The target is the Bacterial toxin 50 domain-containing protein.

Target sequence: MHEILIGLYHLVAVGPLPTGTFVRPIRQYNFASLEKLEQHFIKHGGEFKAENVNEYLNIGNYIIRSGYKVQYDYKGEMRTGYVSYFTNSSKGESKFGFVGTNNQGYITTIHVVSGKSFWRMLNGKGPIDKTINVVE

Starting minibinder sequence: MILTVEEIEEAIKGEEKFDKYAEKKIKYLEKKVKKGDKKAAKKLKSFKRYVKVHRLLFRRFIRFQIRLLLAQ

Predicted structure:
Amino acid sequence: MHEILIGLYHLVAVGPLPTGTFVRPIRQYNFASLEKLEQHFIKHGGEFKAENVNEYLNIGNYIIRSGYKVQYDYKGEMRTGYVSYFTNSSKGESKFGFVGTNNQGYITTIHVVSGKSFWRMLNGKGPIDKTINVVE
Amino acid sequence: MILTVEEIEEAIKGEEKFDKYAEKKIKYLEKKVKKGDKKAAKKLKSFKRYVKVHRLLFRRFIRFQIRLLLAQ
Repeated sequence: MHEILIGLYHLVAVGPLPTGTFVRPIRQYNFASLEKLEQHFIKHGGEFKAENVNEYLNIGNYIIRSGYKVQYDYKGEMRTGYVSYFTNSSKGESKFGFVGTNNQGYITTIHVVSGKSFWRMLNGKGPIDKTINVVE
Repeated sequence: MILTVEEIEEAIKGEEKFDKYAEKKIKYLEKKVKKGDKKAAKKLKSFKRYVKVHRLLFRRFIRFQIRLLLAQ
């Protein structure tokens, strides 16, 4: 166990990581309404194994605090989103947590993005109205 | 969300598998580019960008998790 922690510490201590990557200011982000939170939890909560709306919202806020800031196009409007590494599938495909926000500062979605889908979105080949640029 | 040490190690092993996959795919695409495949050249550029961002996201995630463990 100590050998694992020493190895992980070496990973953190090596390489050019931005100083501001650890914690963003503590601010609770919310959906625009309880109804929207509930609708998105029903649709996406299982992707994170969230048992209730509070866990789902907490996961979204974790992604915002720890994730990498992105800009993405949503139906012609430029929006701010956040992406965090989430897990690998049993087949080794990476999965990421994504949070979208609108320009009023509300969460608009929290869902999982596969590595292949994320690759396409980074390069302008994602779903309609989604092109992601990492801006940190 | 706070990962255990074991979960962090599994994430690192997953990233090692991704690195091997990425290396093989880059070599494959480079071979096709040398043969003049222009579609492979575009795919190589986009995949290298994805690999770079993937590594940044993973390192940010792991650094954050280690800091949470050390803060306990």

Every structure and every effect on binding described here was predicted by computation, and none was measured.

## Step 1: F18E

The F18E variant looked, in prediction, like a worse binder than the starting design, which remained the template, the best design so far. Phe18, in the binder's first helix, had only grazed target Ser94. With glutamate there, the complex could not be modelled reliably, so no new contacts were available to explain the loss.

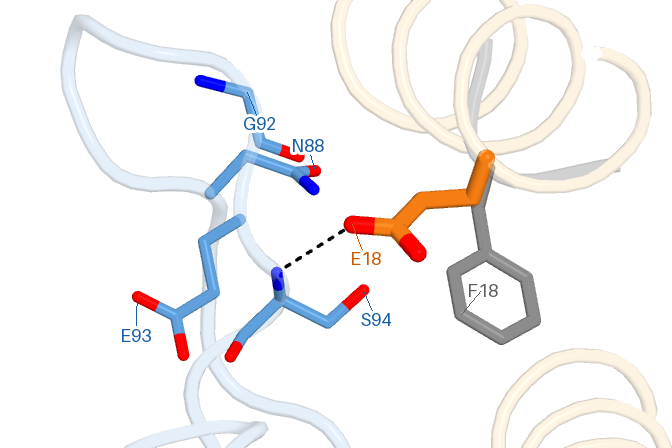
F18E, with the old side chain in gray, the new one in orange, and target Asn88, Gly92, Glu93 and Ser94 in blue. The close-ups each come from a single predicted structure, whose polar contacts are dashed; the text goes by what most predictions agree on, which may be fewer bonds.

## Step 2: Y50V and L57M

The variant with Y50V and L57M was expected to bind far more weakly than the template and was discarded. Both positions lay in the binder's second helix. Tyr50 had rested against target Phe96, Gly115, Phe118, Trp119 and Leu122, and Leu57 against target Tyr68, Val83, Phe96 and Phe118. No dependable binding arrangement emerged for the variant. Valine may have been too small to cover this hydrophobic surface, but the effects of the two substitutions could not be separated.

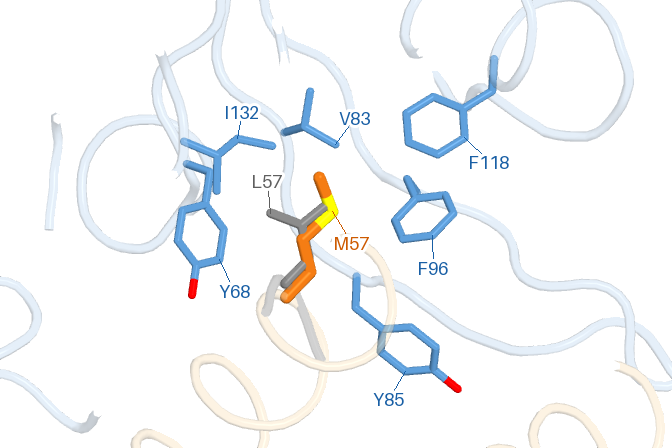
L57M among target Tyr68, Val83, Tyr85, Phe96 and Phe118.

## Step 3: L57E

After L57E, the binder was predicted to bind far more loosely, and the template stayed unchanged. The variant could not be placed on the target with confidence. Leucine had occupied the hydrophobic pocket of target Tyr68, Val83, Phe96 and Phe118, where a carboxylate would probably lose its surrounding water without finding a positive partner.

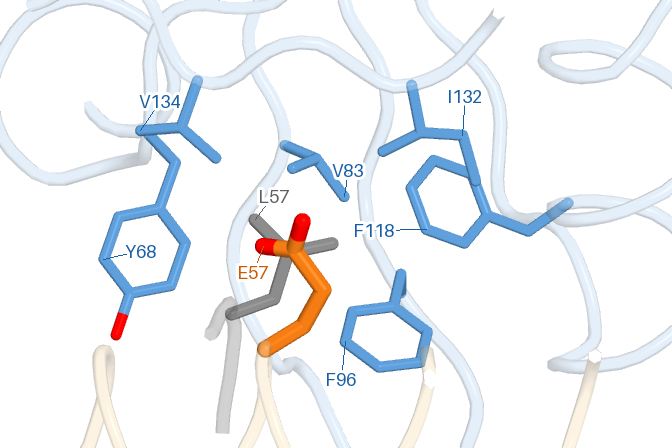
L57E with target Tyr68, Val83, Phe96 and Phe118.

## Step 4: L57I

The L57I variant looked like a better binder in the model and became the template. Isoleucine kept all of leucine's partners and added target Ser84 and Tyr85. The two side chains are isomers, so the gain plausibly came from shape, with a branch nearer the backbone fitting this pocket better. Elsewhere, binder Ala11 reached target Tyr85, while binder Val5 and Glu9 left target Ile4 and binder Tyr50 left target Phe96.

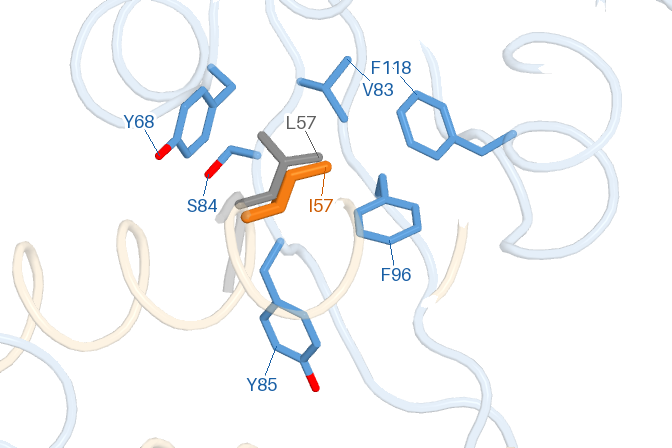
L57I surrounded by target Tyr68, Val83, Ser84, Tyr85, Phe96 and Phe118.

## Step 5: F18L

The F18L variant was expected to show weaker binding than the template and was dropped. Leucine settled against target Gly92, which phenylalanine had only brushed. Binder Phe64 gained target Val23, and binder His54 lost its packing with target Ser94. These contacts offered no clear cause, though the aromatic ring may have helped support the binder's own fold.

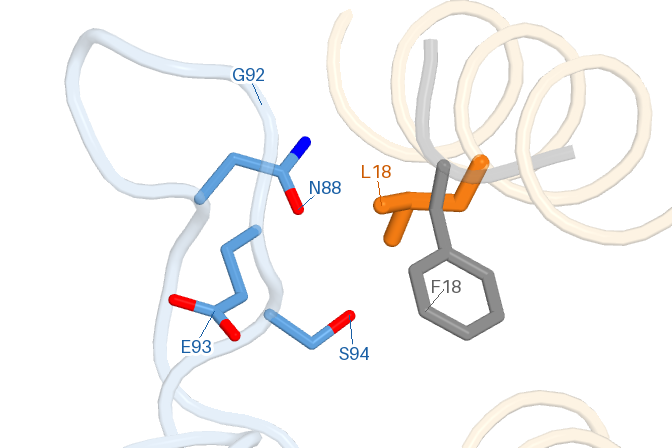
F18L beside target Asn88, Gly92, Glu93 and Ser94.

## Step 6: R49K

After R49K, the binder was predicted to bind about as before, and the template kept arginine. From the second helix, either side chain donated a hydrogen bond to the backbone of target Leu122. Both are long and positively charged, which probably let them do the same job.

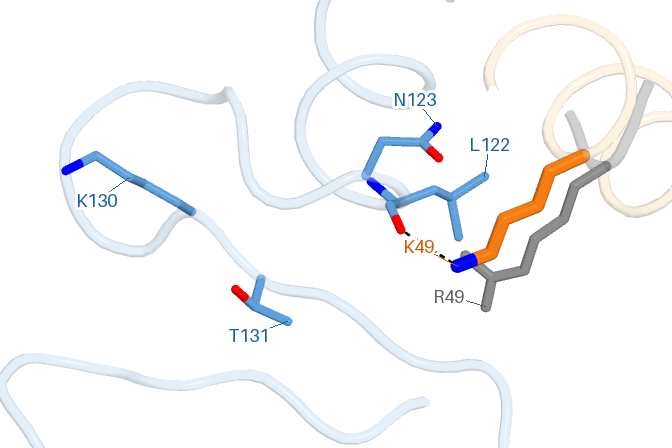
R49K near target Leu122, Asn123, Lys130 and Thr131.

## Step 7: I12F

As modelled, the I12F variant seemed neither better nor worse than the template, and it was not retained. Both side chains at this first-helix position merely skimmed target Leu5. Hydrogen bonds appeared between binder Glu9 and target His2 and between the backbone of binder Gly14 and target Asn88. Packing losses at target Ser66, Phe86 and Ser94 may have offset them.

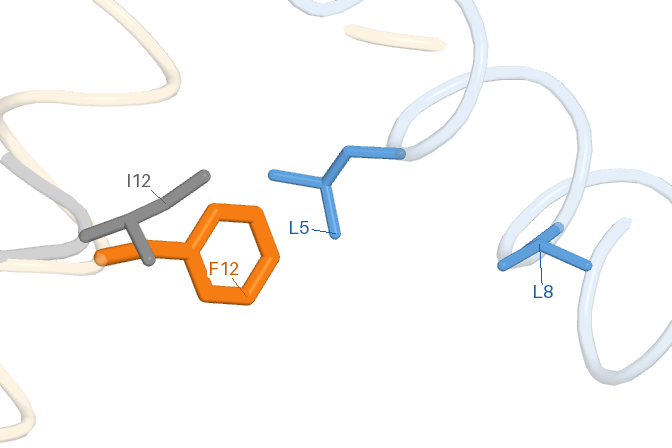
I12F next to target Leu5 and Leu8.

## Step 8: S46Q

Weaker binding was expected of the S46Q variant, so the template kept serine. Ser46, in the binder's second helix, had formed a hydrogen bond with target Trp119. Glutamine lay against target Asn123 instead, and the contacts of binder Lys43 with target Trp119 and binder Ile57 with target Tyr85 disappeared. The longer side chain probably could not reproduce serine's close-range bond.

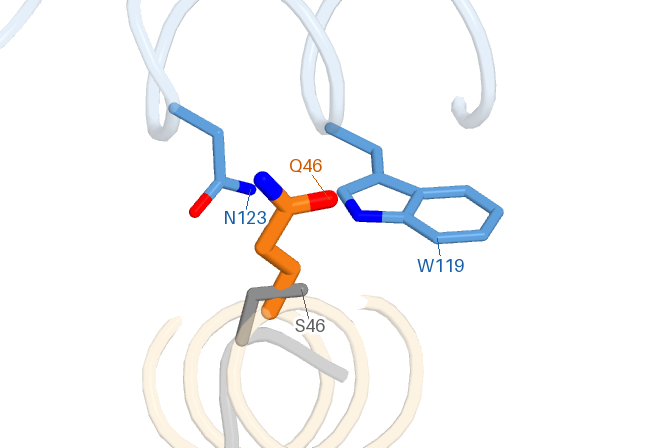
S46Q with target Trp119 and Asn123.

## Step 9: F18E

After F18E, now made on the template containing Ile57, the binder was predicted to bind more loosely, and phenylalanine stayed. This time the glutamate could be located, lightly touching target Gly92, Glu93 and Ser94, whereas phenylalanine had grazed only Gly92. Repulsion from target Glu93 may have contributed. However, neutral leucine had also fared worse, so loss of the ring was the inference that fitted every variant here.

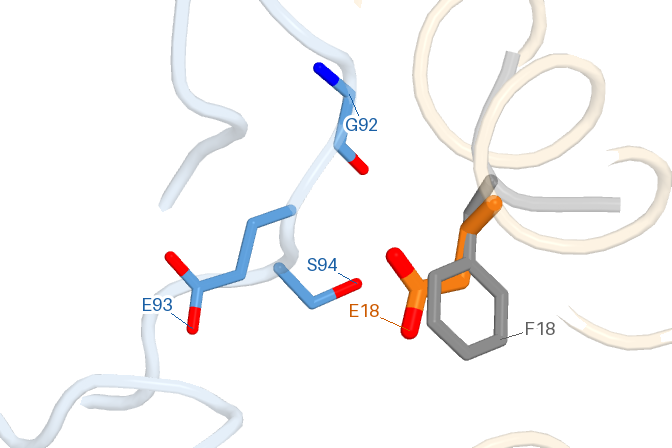
F18E alongside target Gly92, Glu93 and Ser94.

## Step 10: F64T

The F64T variant appeared, by computation, to be a better binder and became the template. Phe64, in the binder's second helix, had leaned on target Tyr62, Arg65 and Ser66, of which threonine kept only Ser66. The binder shifted on the target: its Tyr50 regained target Phe96, while its Ala11 left target Tyr85 and its Arg60 stopped packing against target Gly67. The bulky ring may have held the helix away from a more favorable seat.

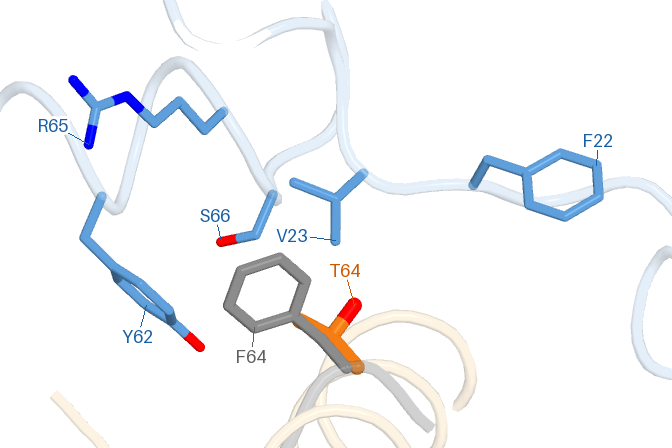
F64T facing target Phe22, Val23, Tyr62, Arg65 and Ser66.

## Step 11: R63I

The R63I variant was expected to bind more weakly than the template and was set aside. Arg63, in the binder's second helix, had scarcely reached target Pro18, whereas isoleucine nestled against target Tyr9, Val12 and Pro18. Other contacts formed too, but binder Tyr50 lost target Phe96 and binder Val53 lost target Val134. The local gain may have come at the expense of the main hydrophobic patch.

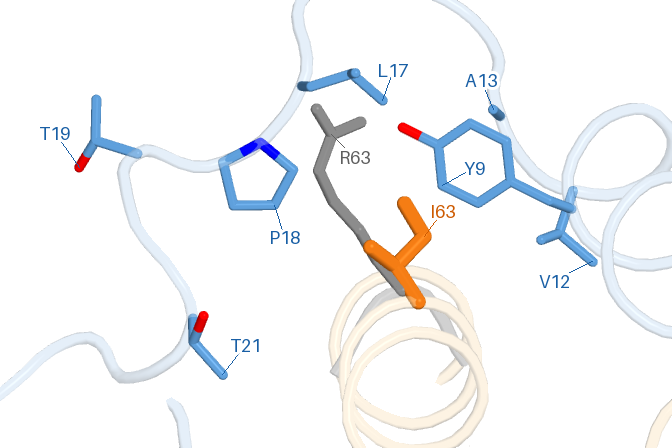
R63I with nearby target residues, including Tyr9, Val12 and Pro18.

## Step 12: L56M

After L56M, the binder was predicted to bind tighter, and the substitution joined the template. Both leucine and methionine lay against target Tyr68 from the second helix. The only new contact was a backbone hydrogen bond between binder Ser46 and target Trp119. Flexible, unbranched methionine may have let the helix settle, though its own contacts did not explain the gain.

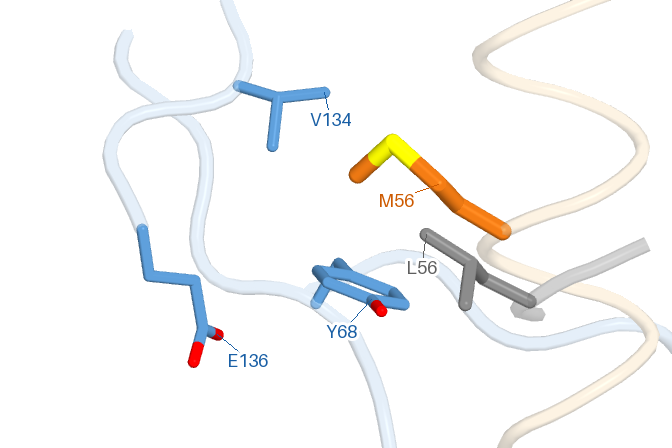
L56M beside target Tyr68, Val134 and Glu136.

## Step 13: Y21I

In prediction, the Y21I variant looked no better and no worse than the template, which kept tyrosine. Tyr21, in the binder's first helix, had made glancing contact with target Lys91 and Gly92, and isoleucine did so with Lys91 alone. Binder Met1 also left target Tyr62. Position 21 apparently contributed little to the interface with either residue.

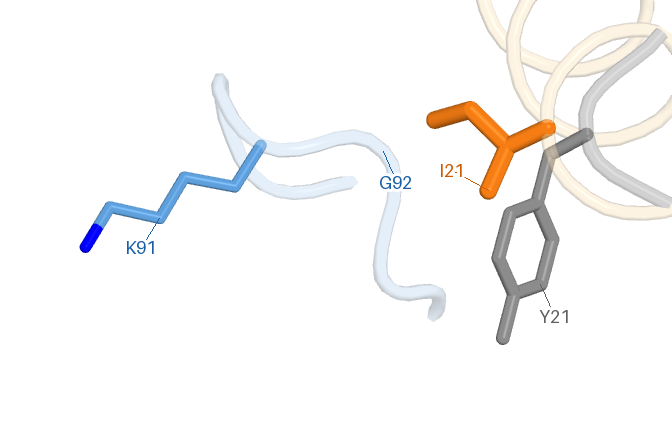
Y21I near target Lys91 and Gly92.

## Step 14: A11Q and F61H

The variant with A11Q and F61H was expected to show stronger binding, and both substitutions entered the template. In the binder's first helix, Ala11 had lacked a steady partner, while glutamine lay against target Tyr85 and hydrogen-bonded to the backbone of target Phe86. In the second helix, histidine preserved Phe61's contact with target Tyr85 and added packing and a hydrogen bond with target Tyr62. Binder Met1 and Ile66 also gained target Ile59 and Tyr9, respectively.

Both new side chains combined packing with polar bonding, which plausibly suited a surface offering rings, hydroxyls and accessible backbone. Neither was tested alone, so the credit belonged to the pair.

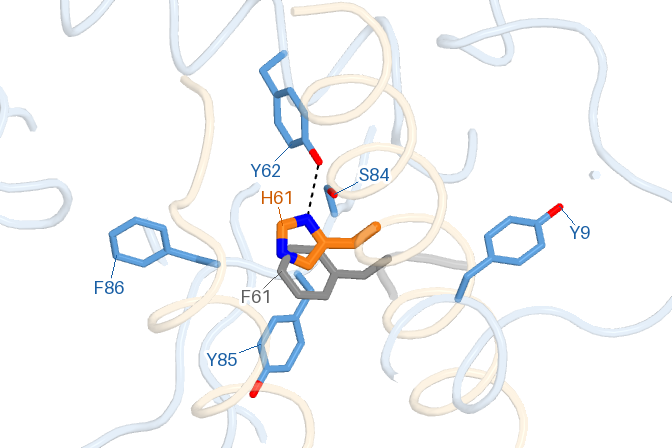
F61H among target Tyr9, Tyr62, Ser84, Tyr85 and Phe86.

## Step 15: E9Q and R67A

After E9Q and R67A, computed binding was much as before, and neither was kept. Arg67, late in the binder's second helix, had stretched along target Pro18 through Thr21, hydrogen-bonding to the backbone at Pro18 and Gly20. Alanine retained only the Thr21 contact. Meanwhile, Gln9 in the binder's first helix met target Leu8, where glutamate had had no steady partner, and binder Leu70 gained target Leu5. The gains may have balanced the losses, or both may have mattered little.

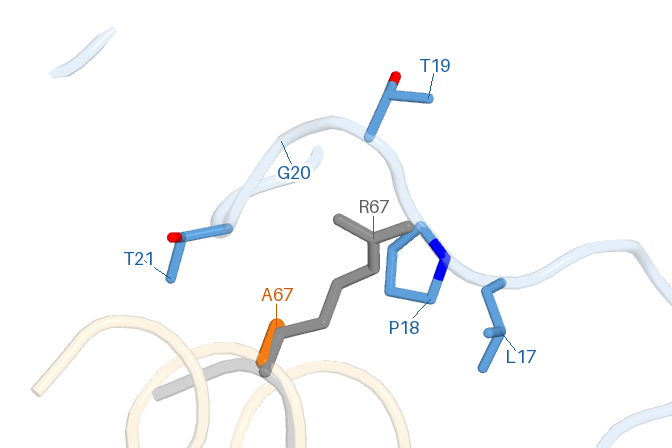
R67A along target Leu17, Pro18, Thr19, Gly20 and Thr21.

## Step 16: K43R

The modelled K43R variant looked about as good a binder as the template, and lysine remained. Lys43, in the binder's second helix, had rested on target Trp119, which arginine only brushed. That contact was probably not decisive by itself, at least with the positive charge preserved.

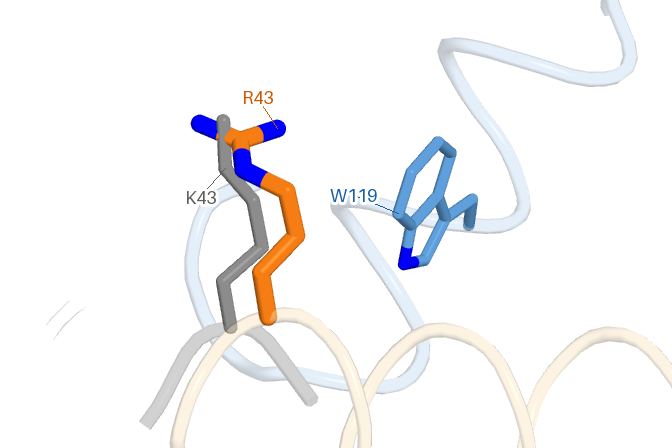
K43R next to target Trp119.

## Step 17: R60M

The R60M variant was expected to show far weaker binding than the template and was rejected. Arg60, in the binder's second helix, had formed a salt bridge with target Glu136, hydrogen-bonded to the backbone of target Gly67 and lain against target Val23, Ser66 and Tyr68. Methionine offered only packing against target Pro18 and Tyr68, and binder Arg67 lost its hold on target Gly20 and Thr21. Arginine's polar bonds apparently outweighed any repulsion from nearby target Arg24.

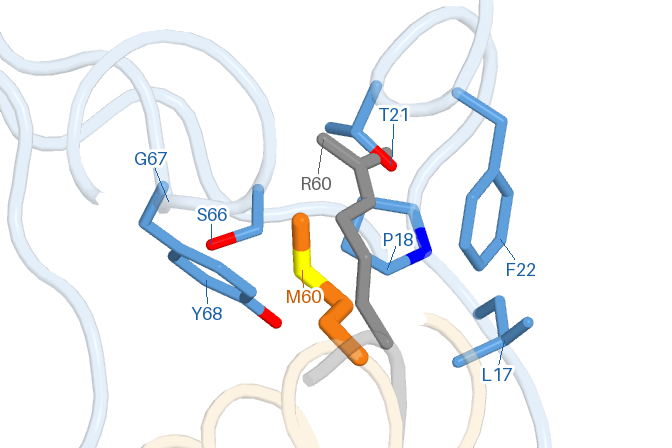
R60M with target Pro18, Phe22, Ser66, Gly67 and Tyr68.

## The final design

The best design overall came from step 14. It carried A11Q, L56M, L57I, F61H and F64T, and was predicted to bind far better than the start, with a confidently modelled interface.

Final sequence: MILTVEEIEEQIKGEEKFDKYAEKKIKYLEKKVKKGDKKAAKKLKSFKRYVKVHRMIFRRHIRTQIRLLLAQ

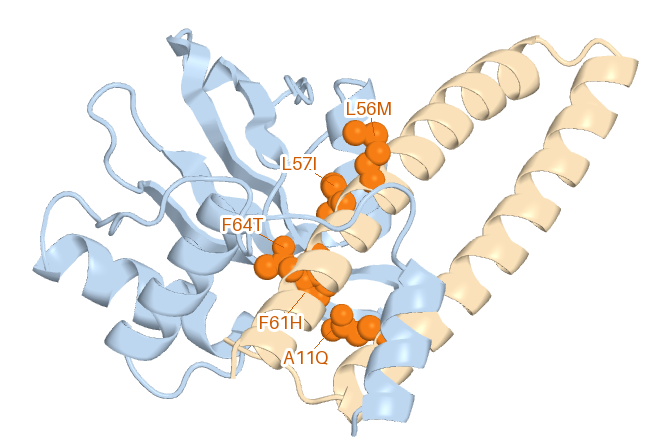
The final complex, with the target in pale blue, the binder in pale orange and the side chains changed from the start as orange spheres.

## What this target wants from a binder

The predictions favored a helix laying hydrophobic side chains across target Tyr68, Val83, Tyr85, Phe96, Phe118, Trp119 and Leu122. Binder Tyr50 and Ile57 formed the center of this contact, supported by Phe47, Val53, Met56 and Phe58. Isoleucine was preferred to leucine at position 57, and methionine to leucine at 56.

Around that center, they favored well-placed polar groups on the binder: arginine at 60 for target Glu136 and Gly67, a small serine at 46 for target Trp119, and arginine or lysine at 49 for the backbone of target Leu122. Binder Gln11 and His61 were favored as a pair around target Tyr62, Tyr85 and Phe86, and compact threonine was preferred to phenylalanine at binder position 64.

The predictions argued most strongly against a binder with glutamate at 57, methionine at 60, or Y50V combined with L57M. They also disfavored lengthening its Ser46 to glutamine, giving up the ring of its Phe18, and replacing its Arg63 with isoleucine, even where the replacement touched more of the target.